# Side-chain chemistry in a minibinder against CutA

An exposed β-strand poses a double chemical problem: a partner must satisfy its backbone hydrogen bonds while accommodating the hydrophobic and charged side chains around it. The archaeal divalent-cation tolerance protein CutA presented such a site to a 75-residue minibinder. All complexes described here were modeled, so the binding outcomes are predictions rather than measurements.

Target sequence: MKQEDLLIILTTFGDRKDAERISKELLRKKLCACIQLIKISCSLYWWRNKIESSEEWLCIIKTRLGLYKKLEEELSNCHPYKTPEIVSIKAEEVSSEYLEWLYSVVR

Starting binder: RRYLLFVLKPEKEDVVYEGPYGRYRLLFSIIVNADSIEEAVKKALEEAKKRGVKPAKITVIDLDDEGRERSLFIN

This is the structural model for those sequences.
């Protein structure tokens, strides 16, 4: 069994069309196995001593750990935000069938 | 209503971001029952206080919103 685990990457977009375009690009380059795109109900952040809100789309990206650097570089280059939100999470446990499929469809 | 909240801080302590942008780390995630987003956020902030952490961004997803747009893209 490979040493690499499932890596889940979270990033957000302010526009659905950007999220879709970049998601399809990442998949076409085989940098990830699948992406779920979800409308966020509310994003809150502290700015200039005030709480501000924004409309965002959450992109949940499933890939392998060894592709993180390439995927992070691609997101940084293509993301419409100057400094995009990128959160990575290693899965603690994942089914063998899912991992086998994931490794079969990415670089 | 069930809400999933991601509670985030800047990846680097001294960085001040312009707007919602930036590199964040997950402090924690939590699912709460609440009657509003405001109540859900208050519960997440109480949890952050218990953990001794200060959030800079909170992302809220209404898990019971059956009309929420979602898409799946797959290889």
């Amino acid at each position: 069994m490979k040493q690499e685990d499932l890596l889940i990457i979270l990033t957000t977009f302010g526009d659905r069309k950007d999220a879709e375009r970049i998601s399809k690009e990442l998949l076409r380059k085989k940098l990830c196995a699948c992406i779920q795109l979800i409308k966020i109900s509310c994003s809150l952040y502290w700015w200039r001593n005030k709480i501000e809100s924004s409309e965002e789309w959450l992109c949940i990206i499933k890939t392998r750990l060894g592709l993180y650097k390439k995927l992070e570089e691609e997101l940084s280059n293509c993301h419409p935000y100057k400094t995009p939100e990128i959160v990575s999470i290693k899965a603690e446990e994942v089914s063998s069938e899912y991992l086998e499929w994931l490794y079969s469809v990415v670089r | 209503r069930r809400y999933l909240l991601f509670v985030l801080k800047p990846e680097k302590e001294d960085v001040v971001y312009e707007g919602p942008y930036g590199r964040y780390r997950l402090l924690f995630s939590i699912i709460v029952n609440a009657d509003s987003i405001e109540e859900a956020v208050k519960k997440a902030l109480e949890e952050a206080k218990k953990r001794g952490v200060k959030p800079a961004k909170i992302t809220v997803i209404d898990l019971d919103d059956e009309g929420r747009e979602r898409s799946l893209f797959i290889n």

Each candidate was made by editing the current lead, initially the starting binder, and its edits were carried forward only if it improved on that lead.

## Candidate 1

Arg68Tyr was predicted to weaken binding. In this binder loop, arginine had packed against target Ile38 and Lys39. Tyrosine kept Ile38 and formed a backbone hydrogen bond with Lys39, but neighboring binder Glu69 lost target Trp57, suggesting that the ring unsettled the loop.

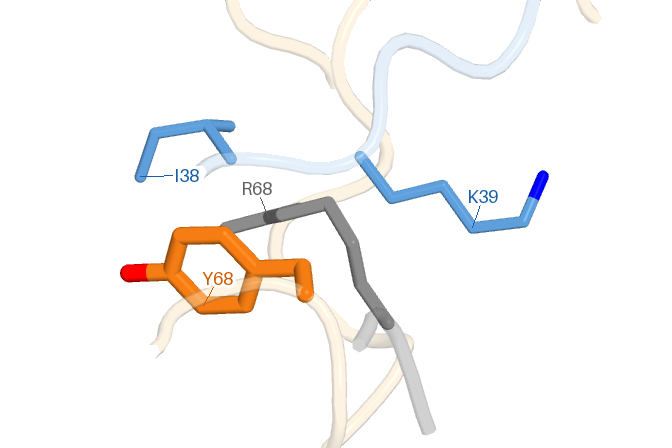
Arg68Tyr beside target Ile38 and Lys39, with the old side chain gray, the new one orange and target residues blue. Here and below, any dashes link polar atoms that lie close in one sampled model; only those that persist from model to model count as bonds in the text.

## Candidate 2

The predicted affinity conferred by Ile58Met roughly equaled that of the current lead. This position in the binder's third strand kept its backbone hydrogen bond with target Leu44 but stopped packing against target Trp46, apparently at little cost.

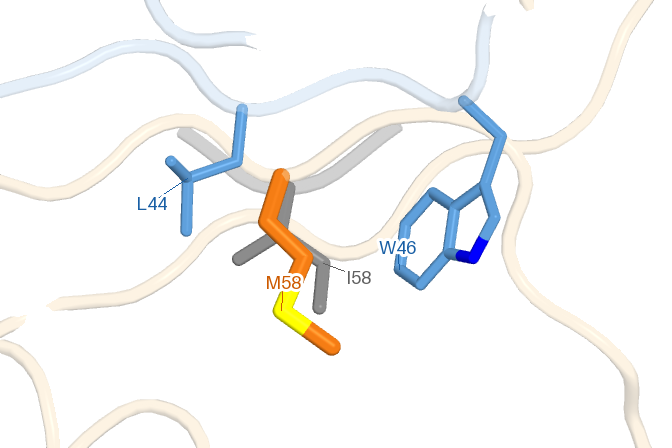
Ile58Met near target Leu44 and Trp46.

## Candidate 3

Under Ile58Met, Glu69Pro and Ile74Leu, the modeled interface became weaker. Glu69 had formed a salt bridge with target Arg16, and Ile74, in the fourth strand, had rested against target Cys34 and Trp101. The candidate could not be placed reliably, so the cause remained unresolved.

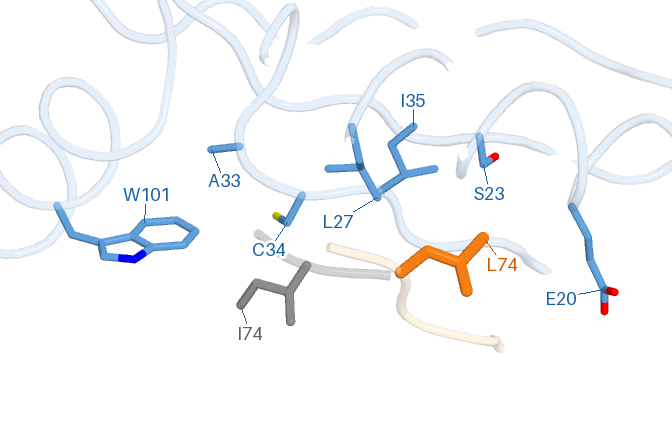
Ile74Leu overlaid on the earlier pose, near target Cys34 and Trp101.

## Candidate 4

Together, Lys57Met and Ile58Met pushed predicted binding downward. No dependable pose emerged. Since Ile58Met alone had been neutral, the likely cause lay at third-strand Lys57, which had packed against target Tyr45 and formed salt bridges with target Glu56 and Glu85. Methionine offers similar length but no charge.

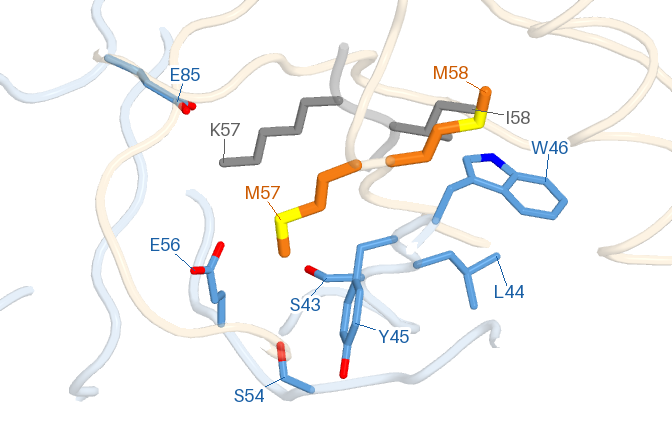
Lys57Met and Ile58Met overlooking target Tyr45, Trp46, Glu56 and Glu85.

## Candidate 5

For binding to the target, the combination of Tyr21Asn, Ile58Met and Arg70Glu was predicted to be beneficial. It became the current lead. Loop residue 21 still met target Tyr81, fourth-strand residue 70 still met target Ile38, and Met58 now retained the packing on target Trp46. Such similar contacts did not explain the gain.

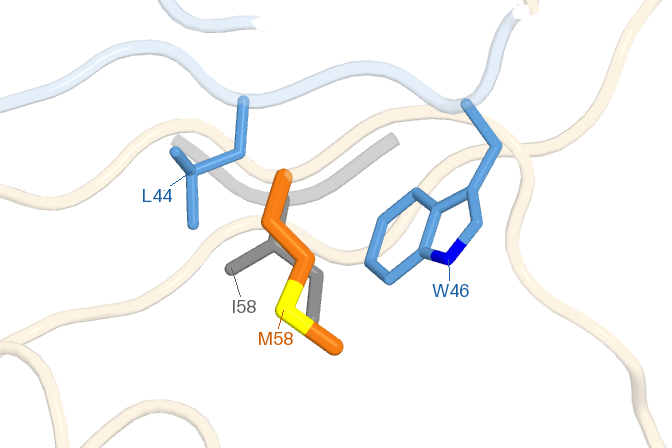
Ile58Met beside target Leu44 and Trp46.

## Candidate 6

Val16Ile with Arg68Gln was predicted to weaken binding greatly. Loop residue 16 now only grazed target Trp47, while Gln68 exchanged packing on target Ile38 for a backbone hydrogen bond with Lys39. Binder Glu69 lost its hold on target Lys39 and Trp57, and binder Glu70 approached the like-charged target Glu20, consistent with an unfavorable local shift.

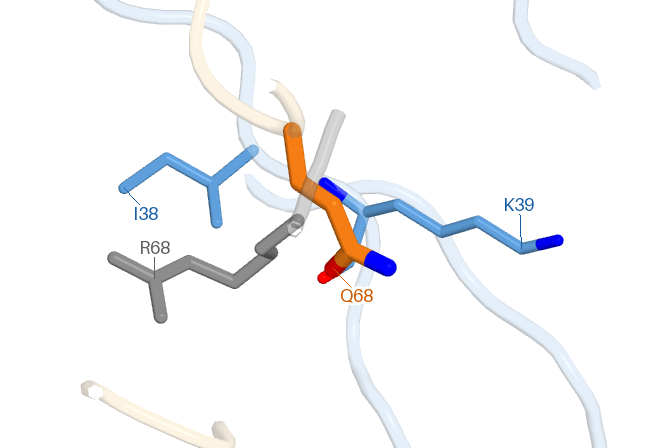
Arg68Gln near target Ile38 and Lys39.

## Candidate 7

The computed affinity conferred by Val16Ala, Asp62Met and Arg68Ala trailed that of the current lead. Ala16 still touched target Trp47, and third-strand Met62 preserved the backbone hydrogen bond to target Ser41. Ala68, however, traded target Ile38 for the backbone of Lys39, and binder Glu69 again lost target Trp57. Arginine at 68 therefore seemed to help position this loop.

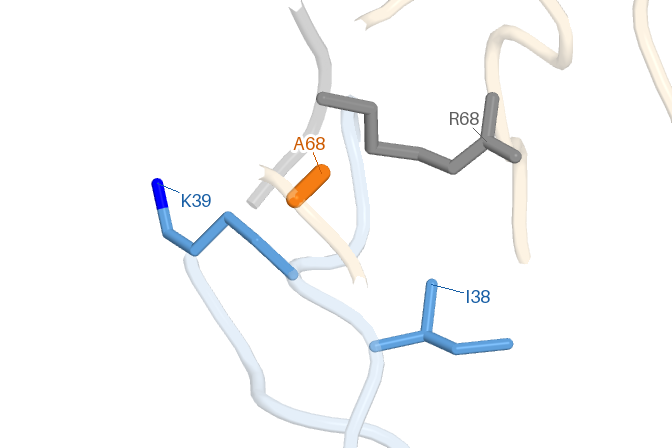
Arg68Ala near target Ile38 and Lys39.

## Candidate 8

Under Glu18Ile, Ile37Glu and Lys57His, the predicted interface became much weaker. The complex could not be modeled with confidence. Loop residue Glu18 had packed against target Trp47, and helical Ile37 against target Cys42. Introducing charge at that hydrophobic contact, or replacing lysine with a shorter, mostly neutral histidine, could each have contributed.

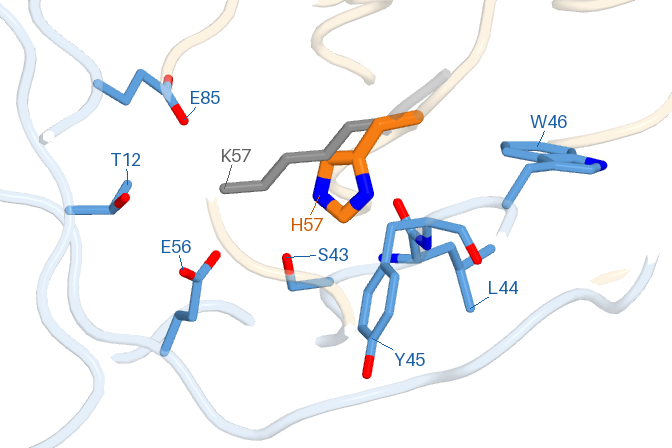
Lys57His overlaid on the earlier pose, near target Tyr45, Glu56 and Glu85.

## Candidate 9

Leu45Ala and Ile74Arg together drove predicted binding down. Shortening the binder's helical Leu45 removed its contact with target Trp46. Arg74 still packed against target Cys34 and Trp101, but brought a charge to largely nonpolar neighbors. Either effect might have explained the decline.

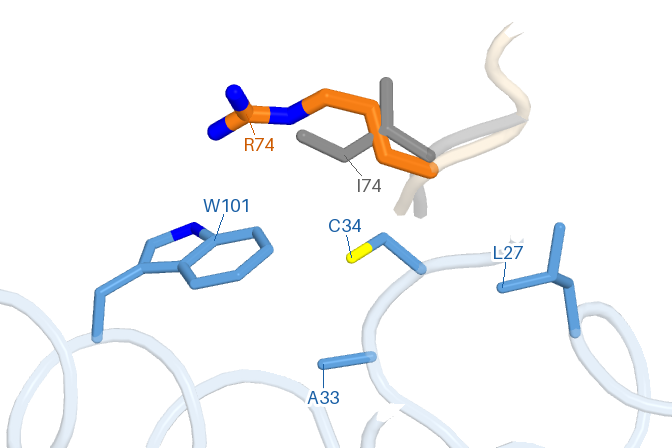
Ile74Arg beside target Cys34 and Trp101.

## Candidate 10

For modeled binding, Val16Glu with Ser71Ala was beneficial. Both edits entered the current lead. Glu16 continued to pack against target Trp47, while fourth-strand Ala71 gave up serine's hydrogen bond to target Arg16 but kept its backbone pairing with target Leu37. The hydroxyl thus appeared dispensable, although the source of the gain was unclear.

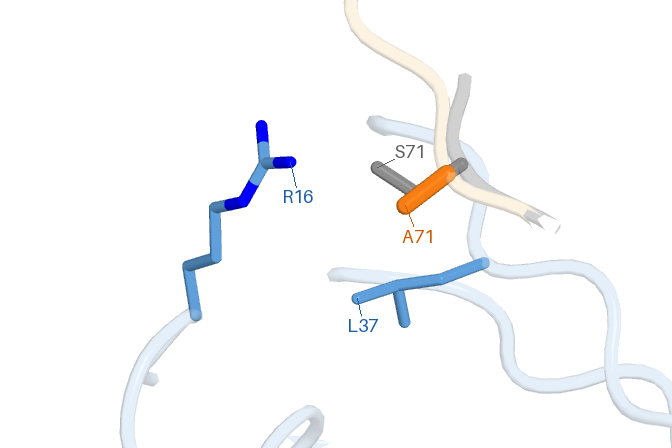
Ser71Ala near target Arg16 and Leu37.

## Candidate 11

Tyr17His with Glu69Gln was predicted to weaken binding sharply. In the binder loop, His17 packed against target Trp47, which tyrosine had only brushed, while binder Glu18 lost that contact. Gln69 reduced the salt bridge with target Arg16 to a neutral hydrogen bond, and binder Leu45 left target Trp46. Neither edit could be singled out.

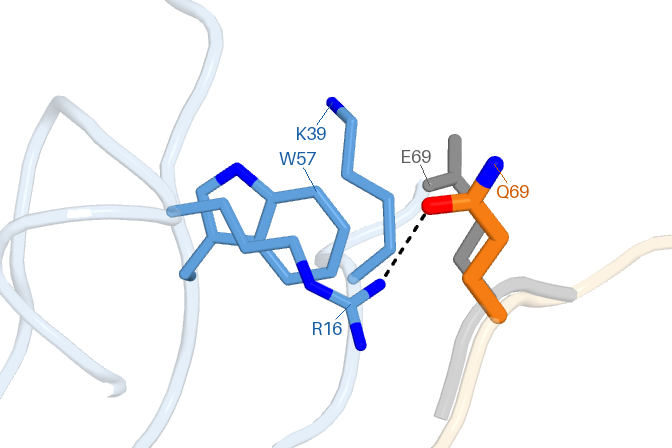
Glu69Gln among target Arg16, Lys39 and Trp57.

## Candidate 12

The predicted affinity conferred by Gly19Trp, Pro20Lys and Lys57Asp fell far below that of the current lead. In the loop, Trp19 made little contact, and Lys20 replaced proline's packing on target Tyr45, Ser54 and Glu56 with a salt bridge to Glu56. Asp57 lost lysine's salt bridges and faced the like-charged target Glu85, a probable source of repulsion.

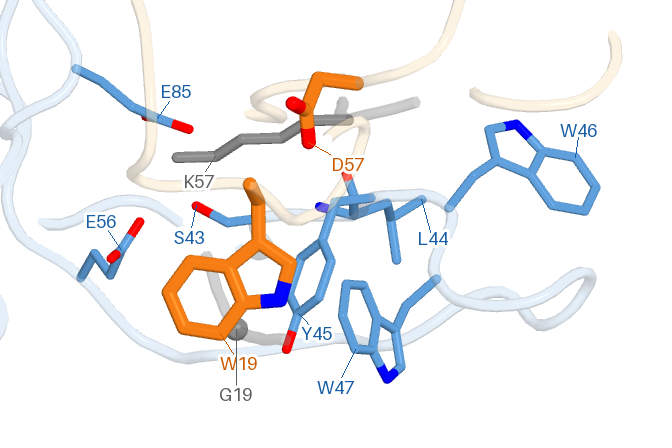
Lys57Asp and Gly19Trp near target Tyr45, Trp47, Glu56 and Glu85.

## Candidate 13

Under Thr59Glu, the modeled interface became stronger. The edit was carried forward. This third-strand residue still packed against target Ile40, but now placed a negative charge near target Glu56 and Glu85. The contacts did not account for the improvement, though nearby binder Lys57 may have tempered the repulsion.

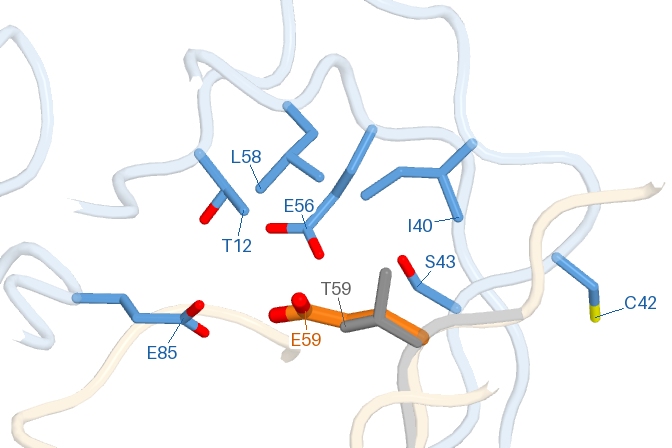
Thr59Glu near target Ile40, Glu56 and Glu85.

## Candidate 14

Pro10Ala, Leu27Pro and Ile74Leu together pushed predicted binding upward. This candidate became the current lead. Binder loop positions 10 and 27 made no lasting target contact before or after, and Leu74 kept target Cys34 but lost Trp101. Elsewhere, binder Asn21 and Lys57 gained hydrogen bonds to target Thr12, and binder Pro55 reached target Trp46, suggesting an indirect improvement in fit.

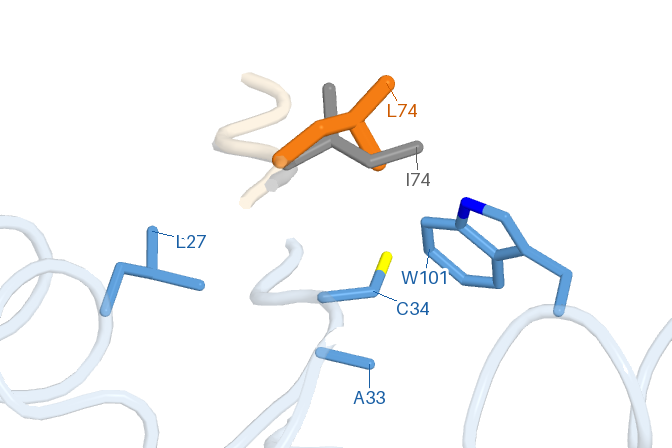
Ile74Leu near target Cys34 and Trp101.

## Candidate 15

For predicted binding, the set of Arg25Leu, Glu69Pro and Ala71Ser was approximately neutral. Loop residue 25 stayed clear of the target. Pro69 lost its contacts with target Arg16, Lys39 and Trp57, and Ser71 lost its pairing with target Leu37; both packed against target Ile38 instead. New contacts, including binder Leu8 with target Glu85, may have compensated.

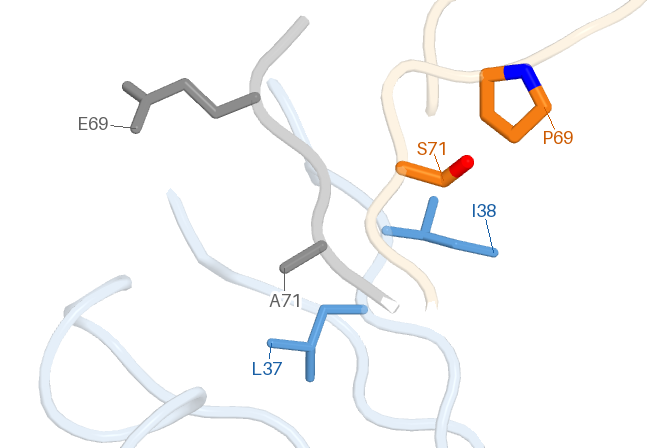
Glu69Pro and Ala71Ser near target Leu37 and Ile38, with the old binder overlaid on the new pose.

## Candidate 16

Glu16Asp, Tyr24Asn and Leu72Gln were jointly predicted to weaken binding. The shorter Asp16 lost target Trp47 and a hydrogen bond to the backbone of target Arg48, while loop residue Asn24 scarcely reached target Glu85, where tyrosine had packed. Fourth-strand Gln72 replaced packing on target Gln36 with a hydrogen bond and touched Cys34, apparently without offsetting those losses.

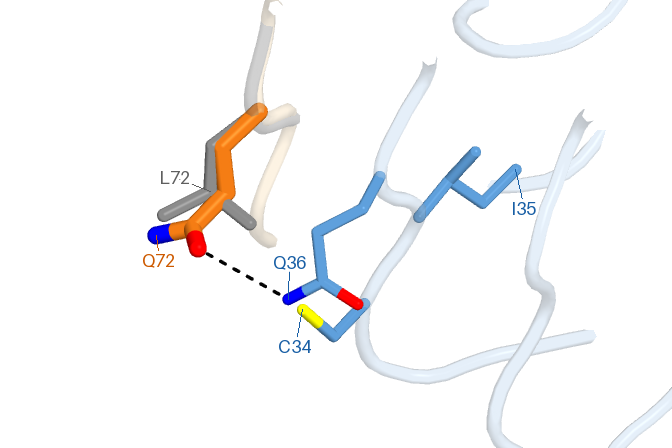
Leu72Gln beside target Cys34 and Gln36.

## Candidate 17

The modeled affinity conferred by Gly19Phe, Met58Phe and Asn75Tyr trailed that of the current lead. Phe19 packed against target Tyr45 and Glu56, which binder Pro20 lost, and Phe58 added packing on target Leu44. At the binder's C-terminus, Tyr75 touched target Leu27 and Lys30 but forfeited asparagine's hydrogen bonds to the backbone of target Cys32, Ala33 and Val105. Added bulk seemed a poor substitute for that network.

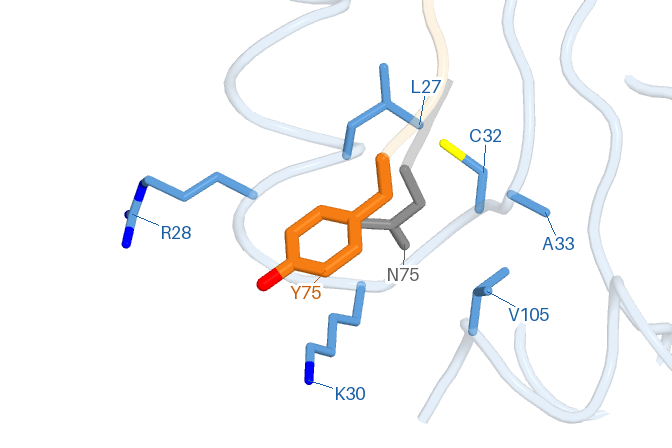
Asn75Tyr near target Leu27, Lys30, Cys32, Ala33 and Val105.

## Candidate 18

Under Gly19Trp, Gly22His and Glu59Tyr, the computed interface became far weaker. Tyr59 added packing on target Thr12 and Leu58 and a hydrogen bond to target Glu85. However, Trp19 found no stable contact, His22 lost glycine's backbone hydrogen bond with target Thr83, and binder Glu16 and Glu18 left target Trp47. Replacing the flexible glycines may have distorted this loop.

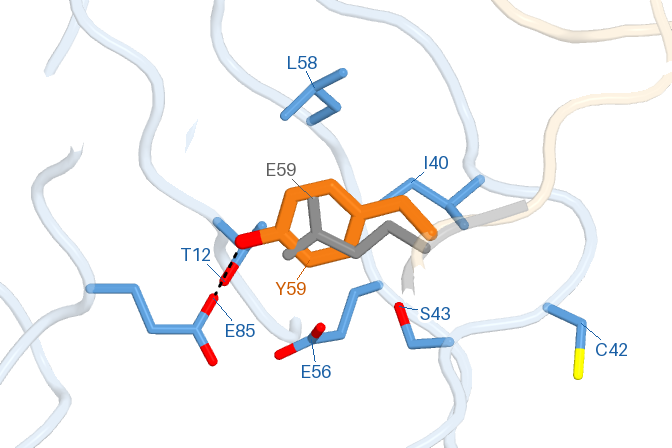
Glu59Tyr among target Thr12, Ile40, Leu58 and Glu85.

## Candidate 19

Leu8Ile, Leu26Ile and Asp62Phe together pushed predicted binding steeply downward. First-strand Leu8 had been marginal to the interface, loop residue Leu26 had packed against target Val87 and Ile89, and the backbone of Asp62 had hydrogen-bonded to target Ser41. Without a trustworthy pose, the effects of altered branching and aromatic bulk could not be separated.

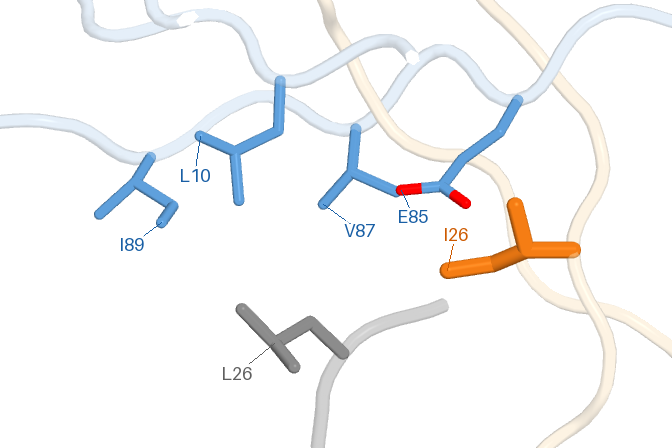
Leu26Ile overlaid on the earlier pose, near target Val87 and Ile89.

## The resulting design and its site

Candidate 14 was the best overall, with a confidently modeled interface and far better predicted binding than the starting binder. It carried Pro10Ala, Val16Glu, Tyr21Asn, Leu27Pro, Ile58Met, Thr59Glu, Arg70Glu, Ser71Ala and Ile74Leu.

Final binder: RRYLLFVLKAEKEDVEYEGPNGRYRLPFSIIVNADSIEEAVKKALEEAKKRGVKPAKMEVIDLDDEGREEALFLN

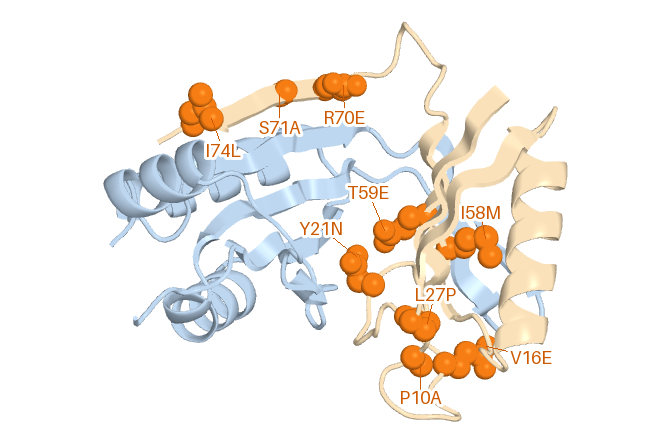
The final complex, with the target pale blue, the binder pale orange and side chains differing from the start as orange spheres.

The predictions favored extensive backbone pairing, with binder residues 56, 58 and 60 along target Ser41 to Trp46, and residues 69, 71, 73 and 75 along target Lys39 to Ala33. Nonpolar side chains accompanied it: binder Leu45 and Met58 on target Trp46, Ile37 on target Cys42, Phe73 on target Leu27 and Leu37, and Leu26 on target Val87 and Ile89.

Among polar residues, the models favored a long cation at binder position 57, facing target Glu56 and Glu85, and arginine at 68, against target Ile38. Glutamate suited position 59, despite its acidic neighbors, and position 16, where it reached target Trp47 and Arg48. Asparagine at 75 suited the exposed target backbone, whereas the salt bridge at 69 appeared replaceable in at least one setting.

The predictions argued against removing the charge at binder position 57, replacing Arg68, or putting bulky residues in place of Gly19 and Gly22, although most of that evidence came from combined edits.